Mutating a minibinder against a formylmethanofuran dehydrogenase subunit E domain-containing protein

The target is a formylmethanofuran dehydrogenase subunit E domain-containing protein from Planctomycetota.

Target sequence: MTASLGFLSVRRHPEHGYFGGYLITNHVARPLEFHCTMPVRPSRAQMLLYGPTIDAFVCGEQIAKALVGKAKVKPTVVLTDCPAVLALSSVCTANSAHLQFEPGGETSNFHIPQGSPGELLSLRIEPWHLSILAAQPELETPLTACLSQLGSNFDLTEPFQRVVDALLEAHPIAKAA

Starting binder: QDPLALMLAFRKQLFGLSPEEAIKLVKEFFKKNGFTVDDDDSLTVSSPNYTFRVFPSEDNQIIITLRFRDDDDDDDDD

The predicted pose of the binder on its target:
């Protein structure tokens, strides 16, 4: 039981932009590393040229790429609460999946970006429901191997609450707005 | 003082700066708050329980890193 797990969350604030956080834990959820971005605001040109693909670009190709690239520990899997993060796969090799659950800490001013990363395939790795890019069906095998080794009491959703709490602590202005 | 809390309180002042300028300002801020800072292109602050680092990113971003020290860590690679 030596797997490490990545938990990557992105939130968007209408005025302050995108906020990324990345927690890496061991197989019993003890923290190993935490990384976060400064707020990322796409340029006017990027907003215009990417249009509805802006979330996939910012969340996956910029934020998730930077966070994963700076981590010393390379987790066996990278889980996200933000589907747009899965666009990471176009610029980085990672066993990444979206975990389907009701995220905490979401408000109208601090919400999960809703842009699509592309066509998704649903997976069930009991008791968890996940999504992966339909273009990467081979990820089911390493995801299953990793998540099946976790103890029955491991709550995969709890580490995301730590990431969100850290982001909110980091941005008092996001809470006040 | 908690170096993560200080960095987060300061980070909005870095908006619009190049990574190099931002790192320079963060280092000066941490010096004023009693931390020892190195002469490289990043900020590293060590404590008994964690290492706090700030790095420039290729995509004109700044990454803030916190690595926790565990009593069971076998090897410190840095």
């Amino acid at each position: 039981m030596t797997a490490s797990l990545g938990f990557l969350s992105v939130r968007r604030h209408p005025e302050h932009g995108y906020f990324g956080g990345y927690l890496i834990t061991n197989h019993v959820a003890r923290p190993l590393e935490f990384h976060c971005t400064m707020p990322v605001r796409p340029s006017r040109a990027q907003m215009l040229l990417y249009g509805p693909t802006i979330d996939a670009f910012v969340c996956g190709e910029q934020i998730a790429k930077a966070l994963v690239g700076k981590a010393k520990v390379k987790p066996t899997v990278v889980l996200t609460d933000c589907p747009a993060v899965l666009a990471l796969s176009s610029v980085c090799t990672a066993n990444s999946a979206h975990l389907q659950f009701e995220p905490g800490g979401e408000t109208s001013n601090f919400h999960i970006p809703q842009g699509s990363p592309g066509e998704l395939l649903s997976l069930r790795i009991e008791p968890w429901h996940l999504s992966i890019l339909a273009a990467q069906p081979e990820l089911e095998t390493p995801l299953t191997a990793c998540l099946s080794q976790l103890g029955s009491n491991f709550d995969l959703t709890e580490p995301f609450q730590r990431v969100v709490d850290a982001l909110l602590e980091a941005h008092p202005i996001a809470k006040a707005a | 003082q908690d170096p993560l809390a200080l960095m987060l309180a300061f980070r909005k002042q870095l908006f619009g700066l190049s990574p190099e300028e931002a790192i320079k300002l963060v280092k000066e801020f941490f010096k004023k708050n009693g931390f020892t800072v190195d002469d490289d292109d990043s900020l590293t602050v060590s404590s008994p329980n964690y290492t706090f680092r700030v790095f420039p990113s290729e995509d004109n971003q700044i990454i803030i890193t916190l690595r926790f020290r565990d009593d069971d860590d076998d090897d410190d690679d840095d």

Every structure and binding outcome here is a computed prediction, and nothing has been measured.

1. The model suggests that F55H leaves affinity for the target higher than before. Binder position 55, on the second strand, rests against target K70 with either ring. Histidine is smaller and more polar than phenylalanine and may suit a lysine neighbor better, but the contacts do not explain the gain. Binder R11 even loses its hydrogen bond to target H171. This design becomes the current lead.

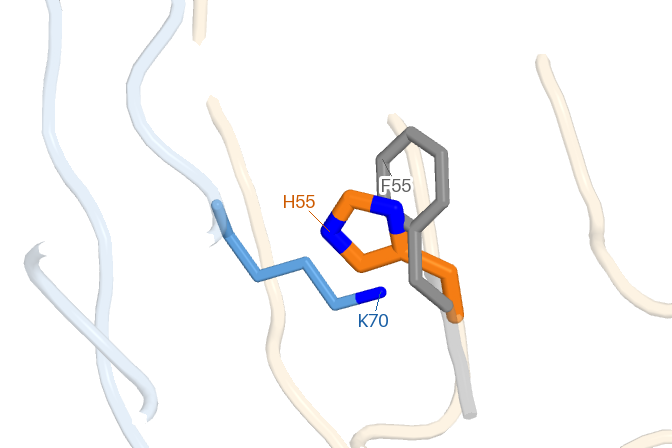
F55H beside target K70, with the old side chain in gray, the new one in orange and the target in blue. Here and below, any dashes link polar atoms that lie close in one sampled model; the discussion ignores those that don't recur across predictions.

2. Against the current lead, the R11L variant loses on predicted affinity. Binder R11, on the first helix, lies against target P172, whereas the leucine variant cannot be placed reliably on the target. Leucine lacks arginine's reach and polar tip, and either could matter in this sequence. The lead keeps R11.

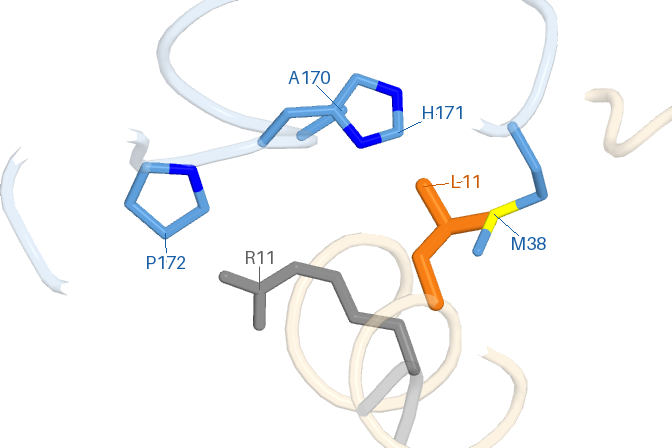
R11L, overlaid on the earlier design's pose, with target M38, A170, H171 and P172.

3. Think of F15L as a neutral mutation for predicted binding. Binder F15 sits in a loop and touches target P39, while the smaller leucine finds no consistent partner. Losing that contact has no evident cost, which suggests that the phenyl ring contributes little as it sits here. The mutation is not carried forward.

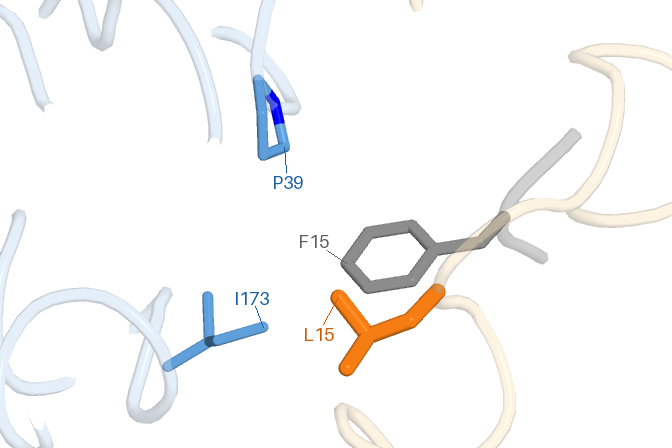
F15L with target P39 and I173.

4. The K12F/I63Q variant of the binder is predicted to lose a great deal of affinity. Binder K12, on the first helix, has no regular contact with the target, but I63, on the third strand, nestles among target T37, A66, L67 and K70. The variant has no dependable bound structure. A polar amide in that largely nonpolar pocket is a plausible cause, since it would have to shed water, although K12F may share the blame. Both mutations are dropped.

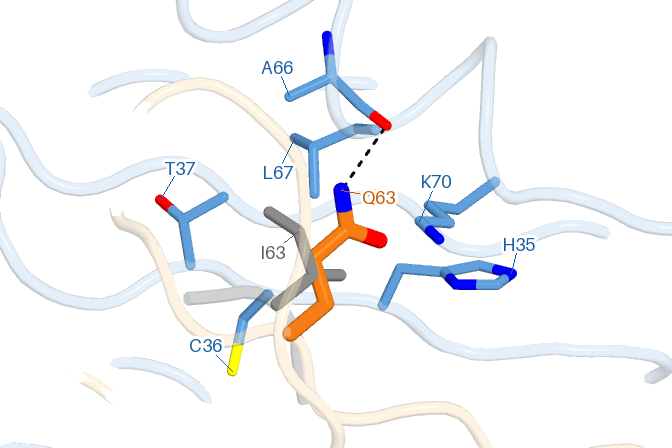
I63Q among target H35, C36, T37, A66, L67 and K70.

5. Variant L8F is predicted to be affinity-enhancing. Binder position 8, on the first helix, leans on the target helix at E169 and A170 both before and after. The broader aromatic ring probably covers that surface more fully. Elsewhere, binder F15 picks up a contact with target R41, and binder R67 no longer holds its positive charge close to that of target K72. F8 joins the lead.

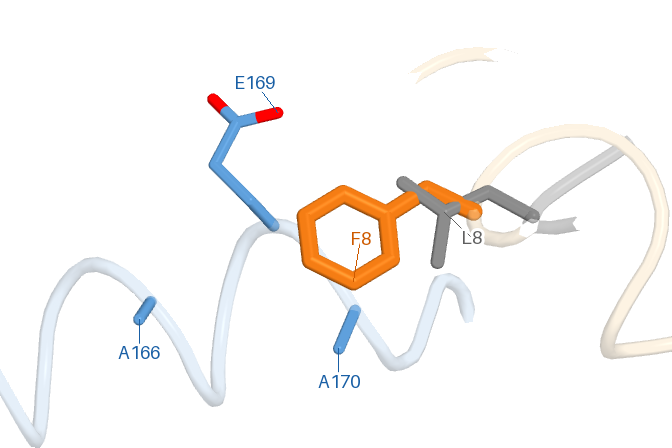
L8F with target A166, E169 and A170.

6. Predicted binding to the target after I63G/T65L is sharply reduced. In the lead, binder I63 fills its pocket while T65, on the same strand, touches and hydrogen-bonds to target H35. The variant's placement is too uncertain to give new contacts. Glycine removes the pocket-filling side chain and tends to loosen a strand, and leucine lacks threonine's hydroxyl, so either could be responsible. The lead stays as it is.

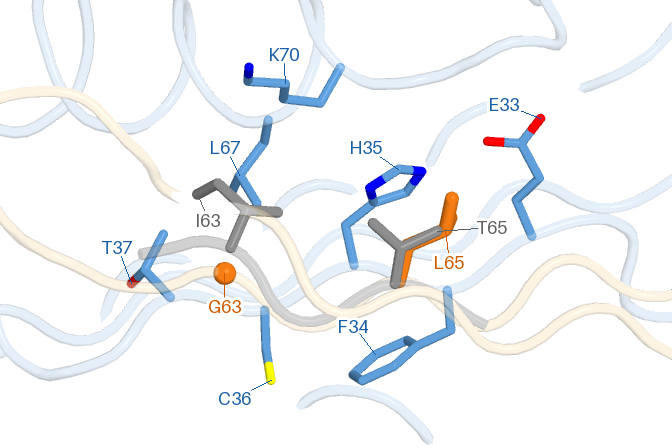
I63G/T65L with target E33 through T37, L67 and K70.

7. The model suggests that I64T/L66P leaves affinity far lower than before. Binder I64 and L66 lie against target C36 and F34, respectively, and pair with them through backbone hydrogen bonds, as neighboring strands do in a sheet. No trustworthy pose emerges for the variant. Proline has no backbone NH to donate and fits strands poorly, so it probably disrupts the pairing, while threonine offers less nonpolar surface. Their effects cannot be separated, and neither is kept.

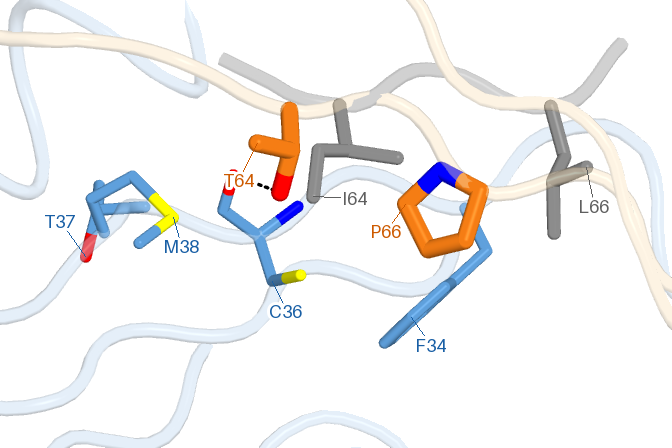
I64T/L66P with target F34, C36, T37 and M38.

8. Against the current lead, the R11Q/F15Y variant wins on predicted affinity. Binder Q11 preserves arginine's hydrogen bond to the backbone of target A170, trades packing against P172 for M38 and A170, and adds a hydrogen bond to H171. Where binder F15 touches target R41 and I173, Y15 covers M38, P39, H171 and I173 and also hydrogen-bonds to H171. An amide and a phenol can each combine packing with hydrogen bonding, which seems to suit this mixed patch. Both are carried forward, despite a lost salt bridge between binder D59 and target K65.

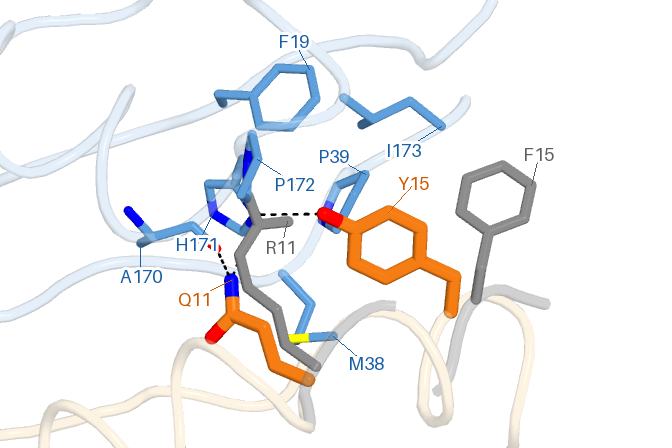
R11Q/F15Y with target F19, M38, P39 and A170 through I173.

9. Think of P56E as making little difference to predicted binding. Binder position 56, on the second strand, hydrogen-bonds to target K70 through its backbone, and glutamate does the same, which may be why the swap is tolerated. Other shifts appear to cancel: for example, binder D59 regains its salt bridge with target K65, while binder I63 loses touch with target A66. The lead retains P56.

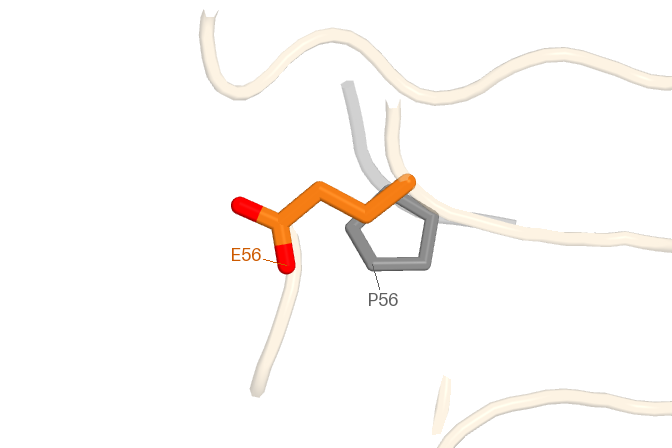
P56E, with no target residue near enough to be drawn.

10. The K12L/I63M variant loses much of its modelled affinity. Binder K12 only grazes target I173, and leucine settles against it. Binder M63 still meets target A66, L67 and K70 but misses T37, so a flexible, unbranched chain may fit this pocket less well than isoleucine. Hydrogen bonds also vanish from binder Q11, P56 and Q61 to target H171, K70 and Q62, respectively. Neither mutation can be blamed alone, and both are discarded.

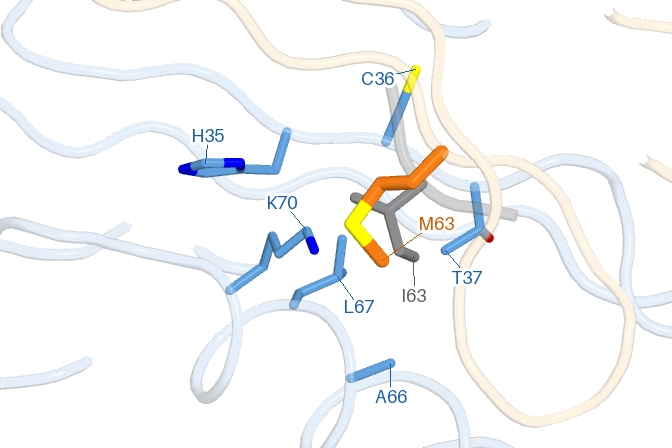
I63M among target H35, C36, T37, A66, L67 and K70.

11. Variant H55F/I64V is predicted to be strongly affinity-lowering. Binder position 55 still touches target K70, and V64 keeps isoleucine's packing and backbone pairing with target C36. Binder Q11 slips off target A170, but the contacts hardly account for so large a drop. H55F undoes the favorable change of design 1 and probably contributes, and the smaller valine may add to the loss. H55 and I64 stay.

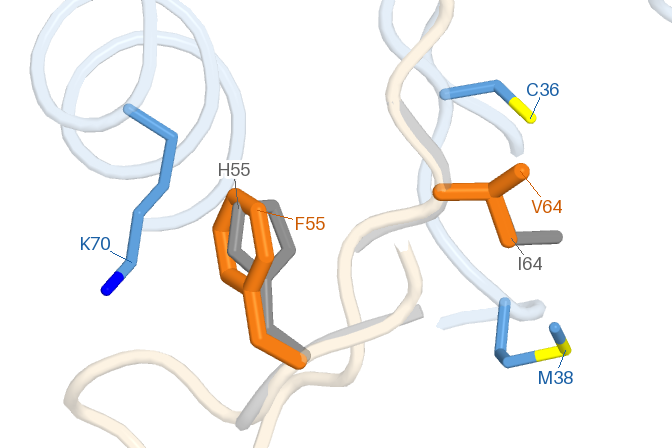
H55F/I64V with target C36, M38 and K70.

12. Binding to the target after D74E is expected to be about the same. Binder position 74 lies in the acidic tail, and neither residue makes a lasting contact with the target. Lengthening such a side chain while keeping its charge would normally do little. The lead keeps D74.

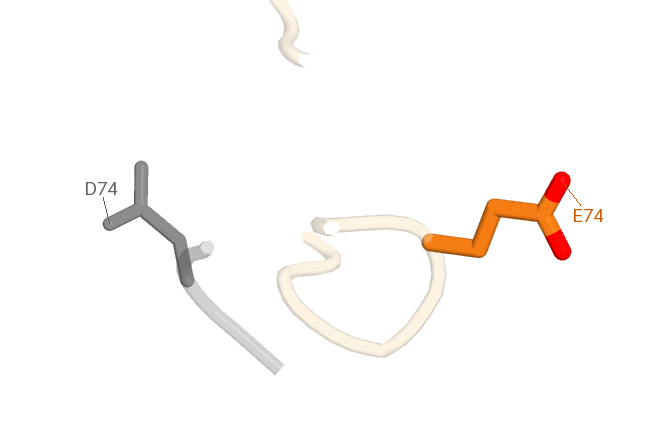
D74E, with the old binder overlaid on the new pose and no target residue close enough to show.

13. The model suggests that F52L/S57D raises affinity for the target. Both positions are on the binder's second strand. Position 52 has no stable target contact either way, while S57 brushes target A66 and K70 and D57 brushes only A66. The nearby binder loop changes more: D59 now meets target Q62, and N60 meets target T37 and V40. In exchange, binder Q11 and Q61 lose some packing, and P56 loses its hydrogen bond to target K70. The benefit may be indirect and cannot be assigned to either mutation. Both enter the lead.

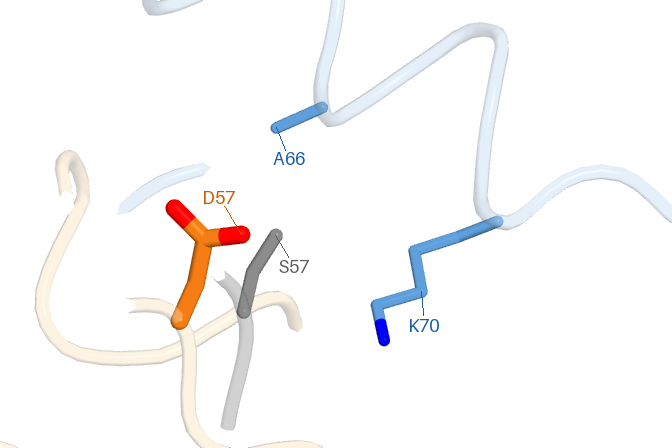
S57D with target A66 and K70.

14. Against the current lead, the Q11R/I63V variant loses heavily on predicted affinity. Binder R11 keeps contact with target M38 and adds A170, but hydrogen-bonds to the A170 backbone in place of H171. Binder V63 holds on to target A66 and K70 and falls short of T37 and L67. The loop packing gained in design 13 also disappears, though binder D59 recovers its salt bridge with target K65. An underfilled pocket and the return to arginine could both contribute. Neither mutation is kept.

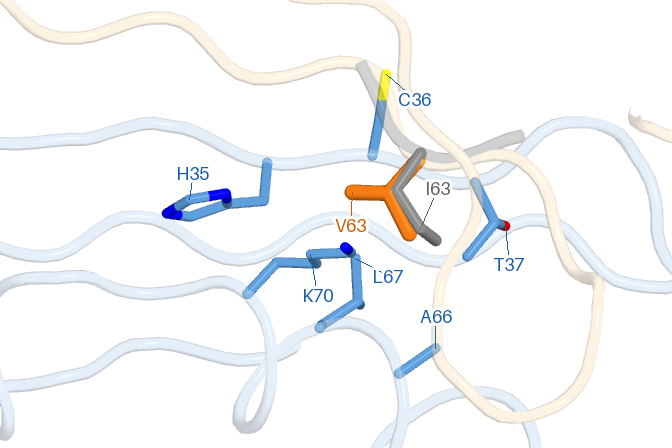
I63V, from the Q11R/I63V design, with target H35, C36, T37, A66, L67 and K70.

15. Think of Q11L/D59N as an upgrade to predicted binding. Binder L11 gives up glutamine's hydrogen bond to target H171 but extends its packing from M38 to A170 and H171. Binder N59 stays against target Q62 and adds a hydrogen bond to its backbone, plausibly because asparagine offers a donor that aspartate lacks. Binder P56 bonds to target K70 again, while binder L14 and N60 lose contacts. Leucine at position 11 is unfavorable in design 2, so either new neighbors such as binder F8 and Y15 accommodate it or D59N outweighs its cost. Both mutations are carried forward.

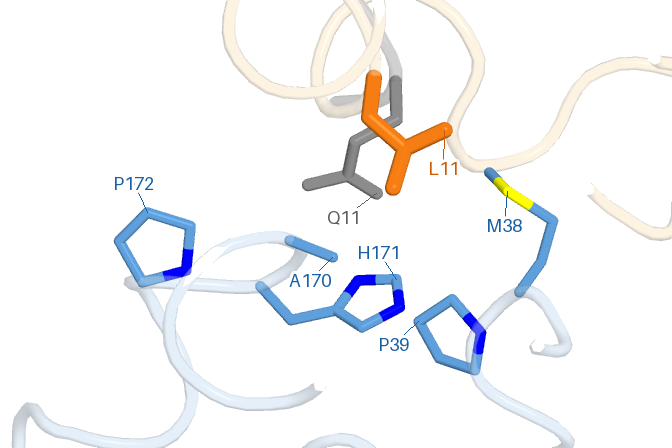
Q11L with target M38, P39, A170, H171 and P172.

16. The I63V variant of the binder is predicted to lose affinity. Binder I63 touches target T37, L67 and K70, whereas valine touches A66 and K70. Binder I62 gains backbone pairing with target M38, but binder N59 loses its hydrogen bond to target Q62, and binder R67 leaves target E33. Here the mutation stands alone, which supports the inference that isoleucine's extra carbon helps fill the pocket. The lead keeps I63.

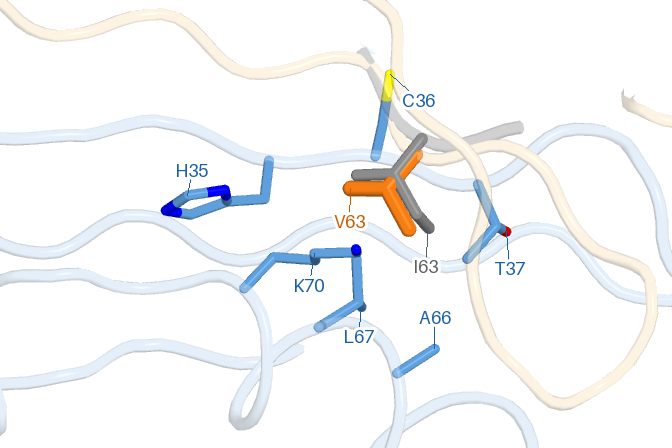
I63V alone, with target H35, C36, T37, A66, L67 and K70.

The best binder overall is design 15, which differs from the start by L8F/R11L/F15Y/F52L/F55H/S57D/D59N. It is predicted to bind far better than the starting binder, and its interface is modelled with confidence.

Final binder: QDPLALMFAFLKQLYGLSPEEAIKLVKEFFKKNGFTVDDDDSLTVSSPNYTLRVHPDENNQIIITLRFRDDDDDDDDD

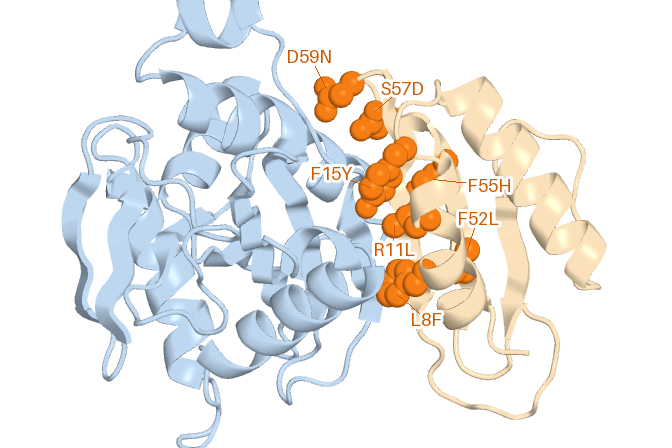
The final complex, with the target in pale blue, the binder in pale orange and side chains that differ from the start as orange spheres.

The predictions favor a binder whose third strand pairs with the target's strand, with the backbones of binder I64, L66 and F68 bonded to target C36, F34 and L32, and binder T65 hydrogen-bonded to target H35. Binder position 63 is best served by isoleucine, reaching target T37, L67 and K70. Every design that replaces it fares worse, although only valine is tested alone.

Around target M38 and E169 to H171, the predictions favor phenylalanine at binder position 8 and a hydrogen-bonding tyrosine at 15, accompanied by glutamine or leucine at 11. Along the target helix from Q62 to K70, they favor histidine over phenylalanine at binder position 55. Binder L52, D57 and N59, like the residues at 11 and 15, are supported only as parts of paired mutations.

The swaps tried at binder positions 56 and 74 offer no predicted gain. The changes to avoid are those likely to disturb the third strand: a smaller, polar or unbranched residue at 63 and, on less direct evidence, proline at 66, a smaller side chain at 64 or loss of the hydroxyl at 65.